# Variants of an antibody Fv against a DUF2188 domain-containing protein

The target was a DUF2188 domain-containing protein, possibly a single domain of it. Its site comprised a helix and the neighbouring strands and loops.

Target sequence: MAVDDVETYCENGIWKTRWRHSTNPFAVGGEKERQVSQGATVASWYGVDHIITNPDGTTAEHNSYCDRRESDAS

Starting Fv: VH: EVQLVQSGAEVKKPGSSVKVSCKASGGSFSKSVNSWVRQAPGQGLEWMGVIFPVISFTNYAQKFQGRVTITADESTSTAYMELSSLRSEDTAVYYCARLVYDADGPEYWGQGTLVTVSS VL: NFMLTQPHSVSESPGKTVTISCTRSSGSINRRSLQWYQQRPGSAPTTVIYEGSKRPSGVPDRFSGSIDSSSNSASLTISGLKTEDEADYYCQSRDASLKTAVFGGGTKLTVL

The predicted pose of the binder on its target:
């Protein structure tokens, strides 16, 4: 079963946040920082990654809410 | 640091509703997560649901779907849990818990609210 | 949904070490969404471990958490047991794919 991470992205000038494996956002609108904060909060609570996508579709940030020591050891 | 203060104990009749409040001090409302947990006398902890208040996104445990409504008021930093169609088995201590993402720490818990459902 | 199974009770003498298990019934256990709570009689729960192994400020380092993926379980280990550790302990896991959270049944720790 694949992990359903959280993504904050921009579509037609509107910032949105969704489950990565969903086509529909669960939060829409406001400033980028507000959507990023909301996405991080959801991802942190469920213990999944938060991916922030640039308006051009490239990945701006990929935040993991797992043990930093394990991440840094690689 | 986050402190949570819940509304006082309530005595309710079967078939009625109860609305419990949970007022937070400290922590960012925009980065907060509020969940509700209950504990029947002599029993374990039971998760009821969660709200992400800024976006009003909620998830409820399937057992309570259709009877529970969790809401939040940003201006007062207060979360609410309303449980309808009360039965005697809903007698429990109801806890709120709050996580603030940016704090990099645990959930903090309210003191609990006893709701007694009796005829 | 899934269940988290804990032993009903455990006991051990002061100064010794106890381990409380928490086994997930279906789907993989996720360290990043696993918590341990302590509840003393008459009190609200408090968090002693979050994200599988992290300790909140003020929780002694004799409390530790671990995950064993092969047995699909988490463990809370308390070393140097003190009488004030006598409490009920609950694990909790959250699951993004199922949009839910589940508590274990709780474990009563008695310090003899």
């Amino acid at each position: 079963m694949a992990v359903d991470d959280v993504e904050t992205y921009c579509e037609n000038g509107i910032w949105k946040t969704r489950w990565r494996h969903s086509t529909n956002p669960f939060a829409v609108g406001g400033e980028k920082e507000r959507q990023v904060s909301q996405g991080a909060t959801v991802a942190s609570w469920y213990g999944v990654d938060h991916i922030i996508t640039n308006p051009d579709g490239t990945t701006a940030e990929h935040n993991s809410y797992c043990d930093r020591r394990e991440s840094d050891a690689s | 640091e986050v402190q949570l203060v819940q509304s006082g104990a309530e005595v309710k009749k079967p078939g009625s509703s109860v609305k419990v409040s949970c007022k937070a001090s400290g922590g960012s409302f925009s980065k907060s997560v509020n969940s509700w947990v209950r504990q029947a006398p002599g029993q374990g902890l039971e998760w009821m649901g969660v709200i992400f208040p800024v976006i009003s996104f909620t998830n409820y445990a399937q057992k309570f779907q259709g009877r529970v409504t969790i809401t939040a008021d940003e201006s007062t930093s207060t979360a609410y849990m309303e449980l309808s169609s009360l039965r005697s088995e809903d007698t429990a201590v109801y806890y709120c818990a709050r996580l603030v993402y940016d704090a990099d720490g645990p959930e903090y818990w309210g003191q609990g609210t006893l709701v007694t459902v009796s005829s | 949904n899934f269940m988290l199974t804990q032993p009903h009770s455990v006991s051990e003498s002061p100064g010794k070490t106890v381990t409380i298990s928490c086994t997930r019934s279906s789907g993989s256990i996720n360290r990043r969404s696993l918590q341990w709570y302590q509840q003393r009689p008459g009190s609200a729960p408090t968090t002693v471990i979050y994200e599988g192994s992290k300790r909140p400020s003020g929780v002694p380092d004799r409390f530790s958490g671990s995950i064993d993926s092969s047995s699909n379980s988490a463990s809370l280990t308390i070393s140097g047991l003190k009488t004030e550790d006598e409490a009920d302990y609950y694990c909790q896991s959250r699951d993004a794919s199922l949009k839910t959270a589940v508590f274990g049944g709780g474990t009563k720790l008695t310090v003899l």

In the starting complex, the heavy chain lay against the target helix around T41 and W45, while the light chain met the helix end and nearby loops. All structures and binding effects came from computation rather than measurement. Numbering is sequential along each chain, and antibody residues are marked heavy or light.

## Heavy L99W

Heavy L99W was flagged as probably binding more tightly than the starting design. The CDR-H3 leucine had only grazed target W45, whereas tryptophan packed against both S44 and W45. The broad aromatic ring presumably filled space beside the helix that leucine had left open. The swap was carried forward.

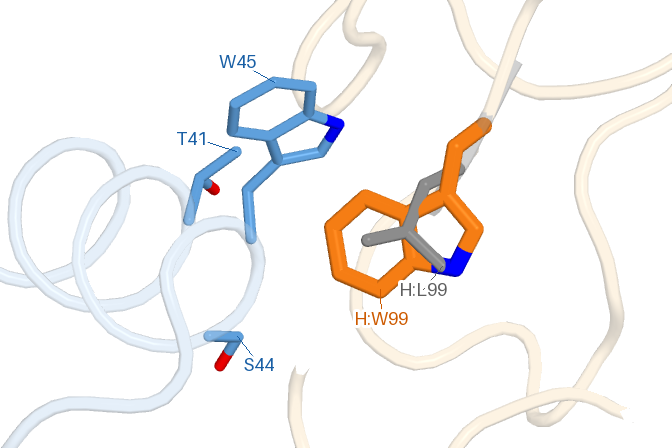
Heavy L99W beside target T41, S44 and W45, with the old side chain in gray, the new one in orange and target residues in blue. Throughout, dashed lines are the polar contacts of just the one model drawn; the text counts only contacts that most of the models share.

## Heavy I55T

The heavy I55T mutant was expected to bind less avidly than the best design so far. In CDR-H2, isoleucine had rested on target F26, A27 and Q38, and threonine no longer reached F26. A shorter, more polar side chain apparently suited this aromatic patch less well, and isoleucine was retained.

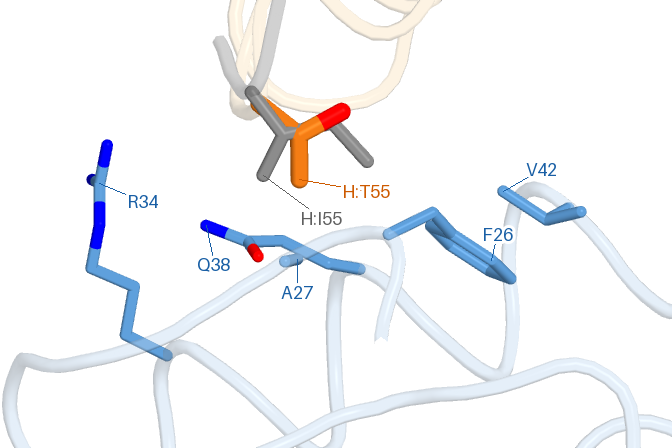
Heavy I55T with target F26, A27, R34, Q38 and V42.

## Heavy V54G + light S97I

Heavy V54G + light S97I probably left binding about as tight as before, and the pair was not kept. Heavy G54 gave up valine's packing on target Q38 but made backbone hydrogen bonds to R34 and Q38. Light I97 kept contact with target M1 and traded serine's hydrogen bond to the A2 backbone for packing on V3. These exchanges may have been minor or may have cancelled.

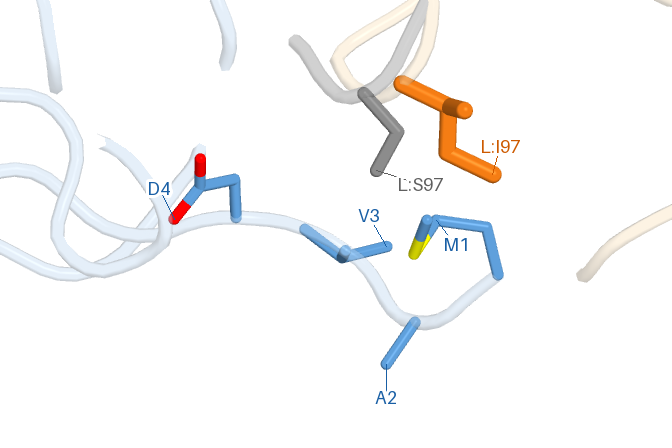
Light S97I with target M1, A2, V3 and D4.

## Heavy F57W + light S53T

The predicted outcome of heavy F57W + light S53T was a large loss of binding, and both swaps were dropped. Heavy F57 had nestled against target W19, F26 and V42; tryptophan met Y46 instead, and the Fv shifted on the target. Light position 53 made no stable contact with either side chain. An oversized ring at heavy 57 was therefore the likelier cause, although it was not tested alone.

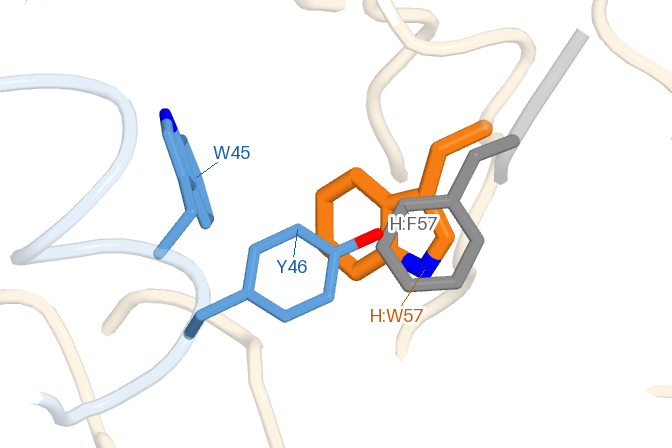
Heavy F57W near target W45 and Y46, with the previous binder superimposed on the new pose.

## Light I29T + light S53N

Light I29T + light S53N was probably indistinguishable from the best design so far. Light residue 29 only brushed target R68 before and after, and light residue 53, in CDR-L2, still had no lasting contact. Neither side chain seemed to contribute much to the interface, and neither swap was adopted.

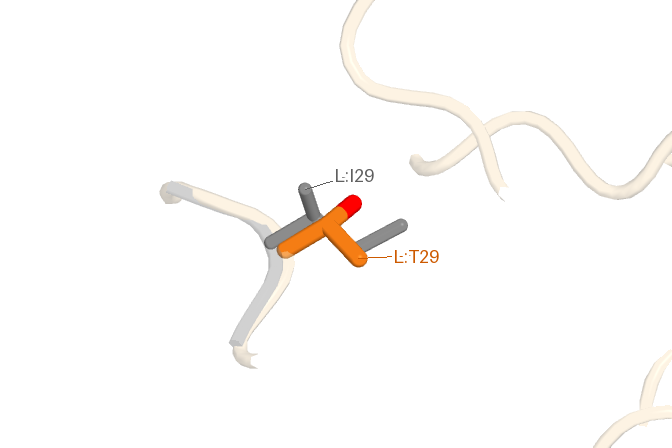
Light I29T, with no target residue near enough to be drawn.

## Light R32K

The light R32K mutant was predicted to bind much as the best design so far did, and was set aside. The CDR-L1 arginine had lain along target Y65, C66 and D67. Lysine lost D67 but kept the others, suggesting that a similarly long, positive side chain could cover the loop adequately.

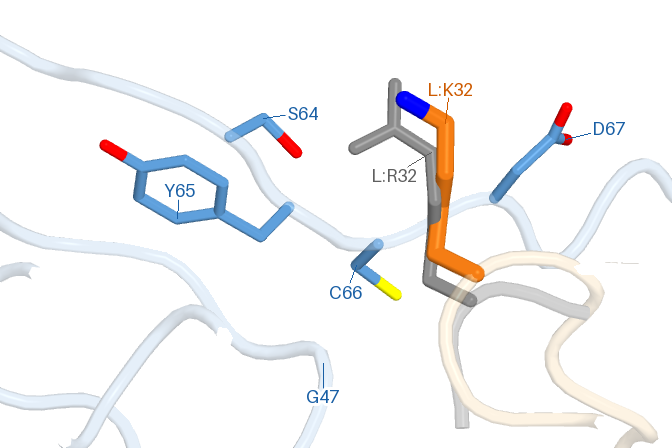
Light R32K with target G47 and S64 to D67.

## Heavy W99F

Heavy W99F probably left the Fv binding about as tightly as the best design so far. Phenylalanine packed against target S44 and W45, as tryptophan had. Taken with the poorer result for leucine, this suggested that an aromatic face mattered more than the particular ring. Tryptophan stayed in place.

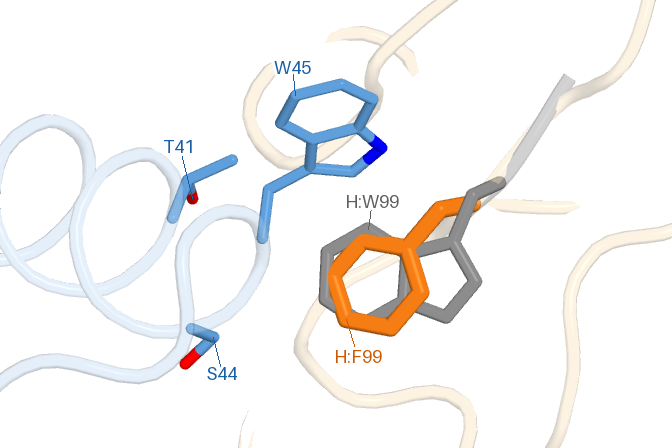
Heavy W99F with target T41, S44 and W45.

## Heavy V33I

For heavy V33I, the computed outcome was weaker engagement of the target. The CDR-H1 valine had touched target W45, and isoleucine reached T41 as well, while light S28 lost its packing on target R68. These contacts did not clearly explain the loss, though the extra methyl group may have crowded the helix. Valine was retained.

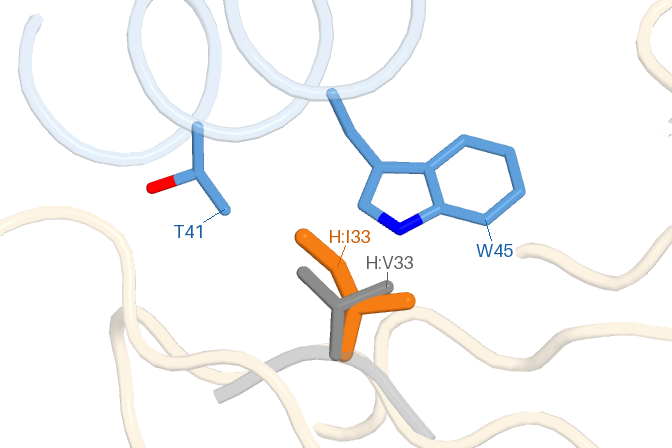
Heavy V33I with target T41 and W45.

## Heavy V33Y + light R94F

Heavy V33Y + light R94F was flagged as probably binding far more loosely than the best design so far, and was discarded. Heavy V33 had contacted target W45, while light R94 had packed against W45 and Y46 and hydrogen-bonded to the W45 backbone. The mutant could not be placed reliably on the target, so its contacts were unknown. Crowding around W45 by the added rings was plausible, but neither swap could be singled out.

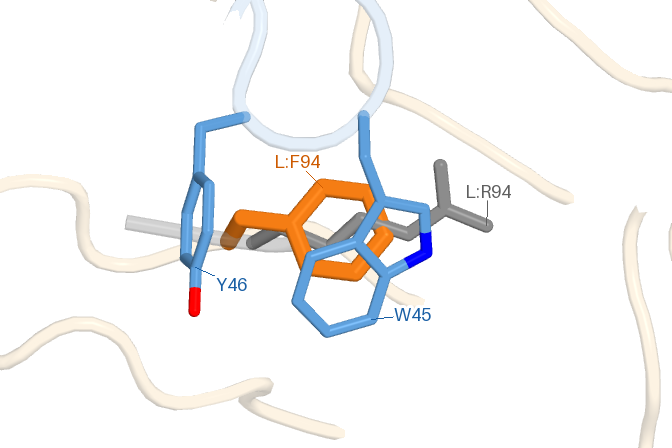
Light R94F with target W45 and Y46.

## Heavy V54Q + light R32L

The heavy V54Q + light R32L mutant was expected to bind about as well as the best design so far, and was not kept. Heavy Q54 still lay against target Q38, although the backbone hydrogen bond to R34 was gone. Light L32 reproduced arginine's packing on target Y65, C66 and D67, which suggested that a positive charge was dispensable there.

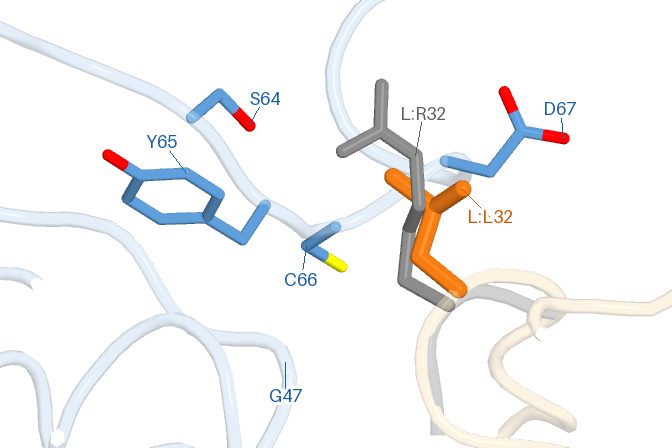
Light R32L with target G47 and S64 to D67.

## Heavy V50M

Heavy V50M probably left the Fv binding less tightly, so valine remained. Both side chains contacted target W45, but with methionine, heavy W47 lost its own packing on that residue. Backbone hydrogen bonds from heavy S30 and V54 to the target helix also disappeared. The longer side chain may have disturbed an already close fit.

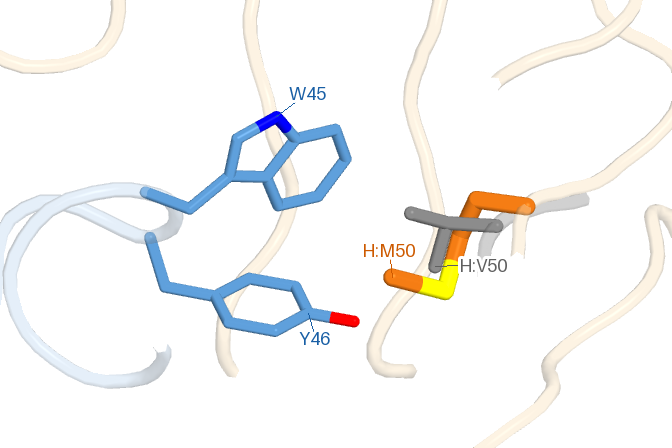
Heavy V50M with target W45 and Y46.

## Heavy F57I

The modelled effect of heavy F57I on binding was a loss, and the swap was dropped. Phenylalanine had spanned target W19, F26 and V42, whereas isoleucine reached only F26. Hydrophobicity alone seemed insufficient, perhaps because a short, branched side chain could not bridge the target's strands and helix.

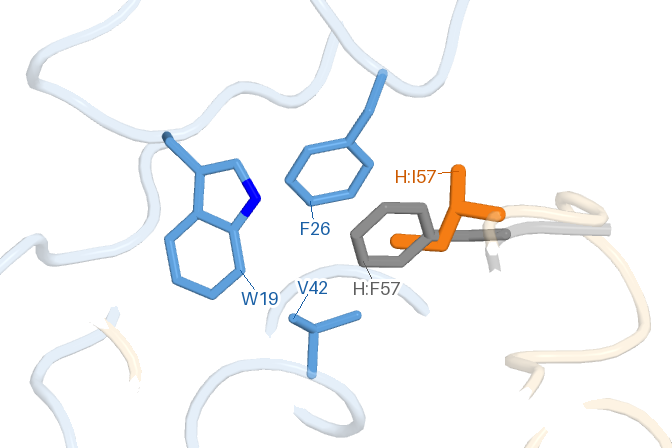
Heavy F57I with target W19, F26 and V42.

## Heavy F57M + light S97T

Heavy F57M + light S97T was flagged as probably tighter than the best design so far. Heavy M57 lost target W19 but held both F26 and V42, as a long, flexible side chain might. Light T97 preserved serine's contacts with target M1 and A2 and added a hydrogen bond to the D4 backbone. Elsewhere, light R32 gained a salt bridge to target D49, while light S28 and N30 lost loop contacts. Neither swap was tested alone, and both were carried forward.

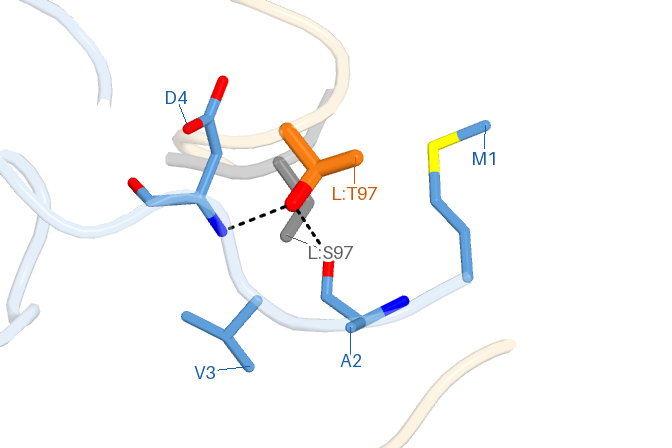
Light S97T with target M1, A2, V3 and D4.

## Light S33V

The light S33V mutant was predicted to bind more avidly than the best design so far. The CDR-L1 serine had scarcely reached target Y46 and G47, while valine packed against Y46, presumably offering the ring a better nonpolar surface. Nearby, light S28 engaged target R68, and light R32 released target G47 and D49. The swap was kept.

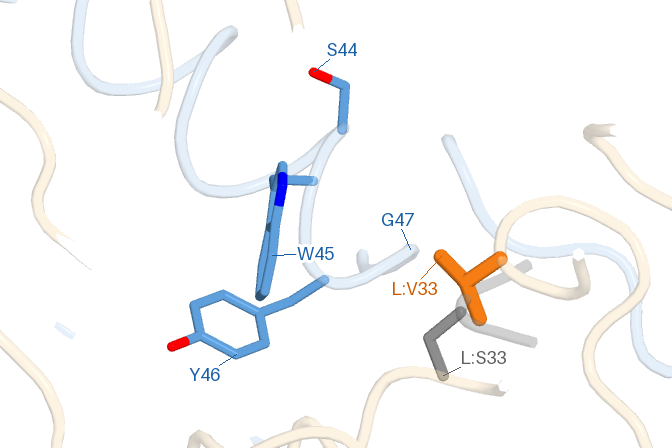
Light S33V with target S44, W45, Y46 and G47.

## Heavy N59P

Heavy N59P probably weakened binding and was not adopted. The CDR-H2 asparagine had hydrogen-bonded to target Y46, but proline, whose side chain has no polar group, made only glancing contact. Light K99 also lost its hold on Y46. New light-chain contacts with target W19 and D4 apparently did not compensate.

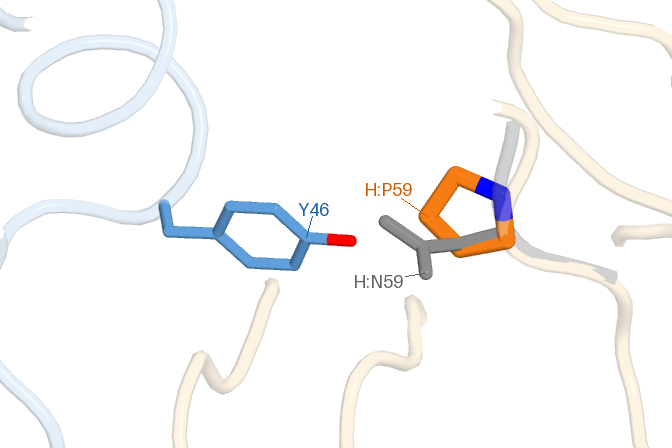
Heavy N59P with target Y46.

## Heavy Y101F

The computed outcome of heavy Y101F was essentially no change in binding. Phenylalanine preserved the CDR-H3 ring's packing against target A40, T41, S44 and Y65, losing only the hydrogen bond to Y65. The ring thus appeared to matter more than its hydroxyl. Tyrosine was retained.

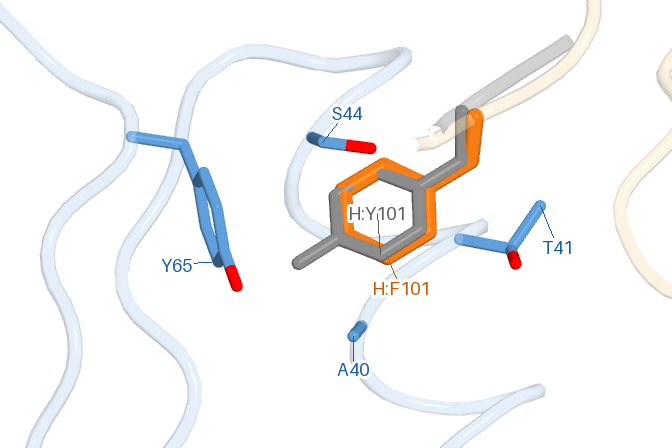
Heavy Y101F with target A40, T41, S44 and Y65.

## Light R94M

Light R94M was probably indistinguishable in affinity from the best design so far, and was not kept. Methionine lost the CDR-L3 arginine's hydrogen bond to the target W45 backbone but still lay against W45 and Y46. Arginine may therefore have served mainly through its long, flexible stem.

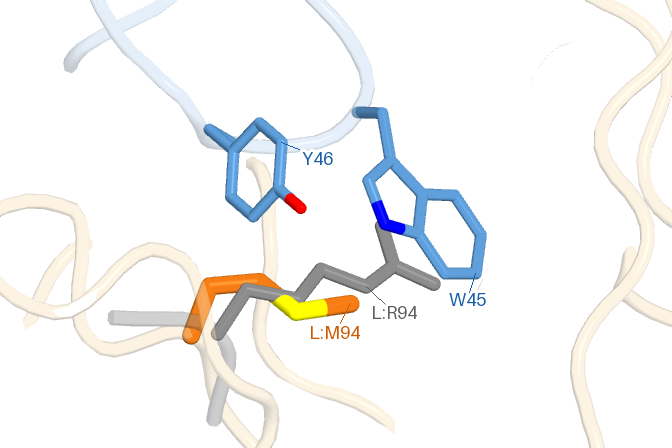
Light R94M with target W45 and Y46.

## Heavy F52L

The heavy F52L mutant was expected to bind far less avidly than the best design so far. The CDR-H2 phenylalanine had covered target T41, V42, W45 and Y46, while leucine held only V42 and W45. The Fv moved, and neighbouring heavy I55 and M57 lost contacts. The ring likely anchored this loop on the helix, and it was retained.

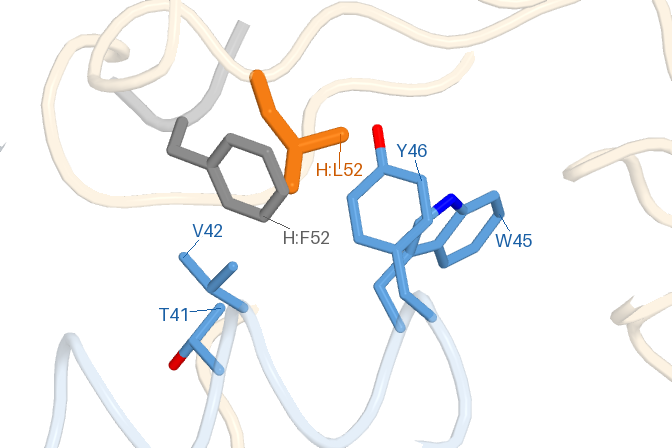
Heavy F52L with target T41, V42, W45 and Y46.

## Heavy F57M + heavy L99W + light S33V + light S97T

The best design overall combined these four swaps and was predicted to bind far better than the starting Fv, with a confidently modelled interface.

Final Fv: VH: EVQLVQSGAEVKKPGSSVKVSCKASGGSFSKSVNSWVRQAPGQGLEWMGVIFPVISMTNYAQKFQGRVTITADESTSTAYMELSSLRSEDTAVYYCARWVYDADGPEYWGQGTLVTVSS VL: NFMLTQPHSVSESPGKTVTISCTRSSGSINRRVLQWYQQRPGSAPTTVIYEGSKRPSGVPDRFSGSIDSSSNSASLTISGLKTEDEADYYCQSRDATLKTAVFGGGTKLTVL

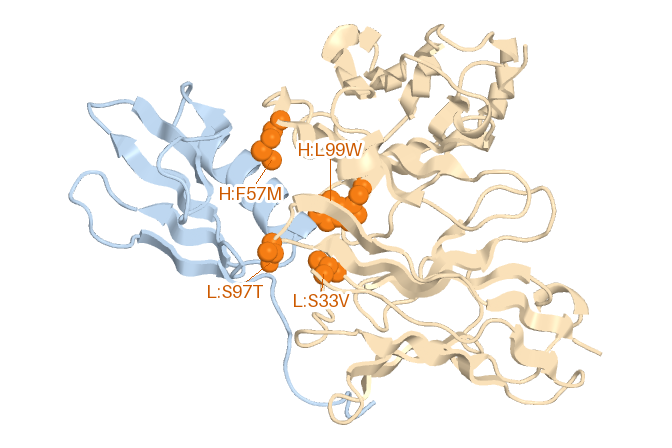
The whole final complex, with the target in pale blue, the binder in pale orange and side chains that differ from the start as orange spheres.

The predictions favored close nonpolar packing along the target helix, especially around W45 and Y46. Aromatic rings appeared to carry this interface: phenylalanine at heavy 52, tryptophan or phenylalanine at heavy 99, and tyrosine or phenylalanine at heavy 101. Target Y46 was best served by valine at light 33 and a hydrogen-bonding asparagine at heavy 59. The patch around target F26 favored isoleucine at heavy 55 and a side chain at heavy 57 that also reached V42, with methionine doing best in combination with light T97. Heavy 54 and light 32 tolerated varied chemistry, and light 94 accepted methionine.

The predictions argued against enlarging the valines at heavy 33 and 50, replacing heavy F52 with leucine, or placing threonine at heavy 55 or proline at heavy 59. At heavy 57, they disfavored isoleucine and probably the bulkier tryptophan.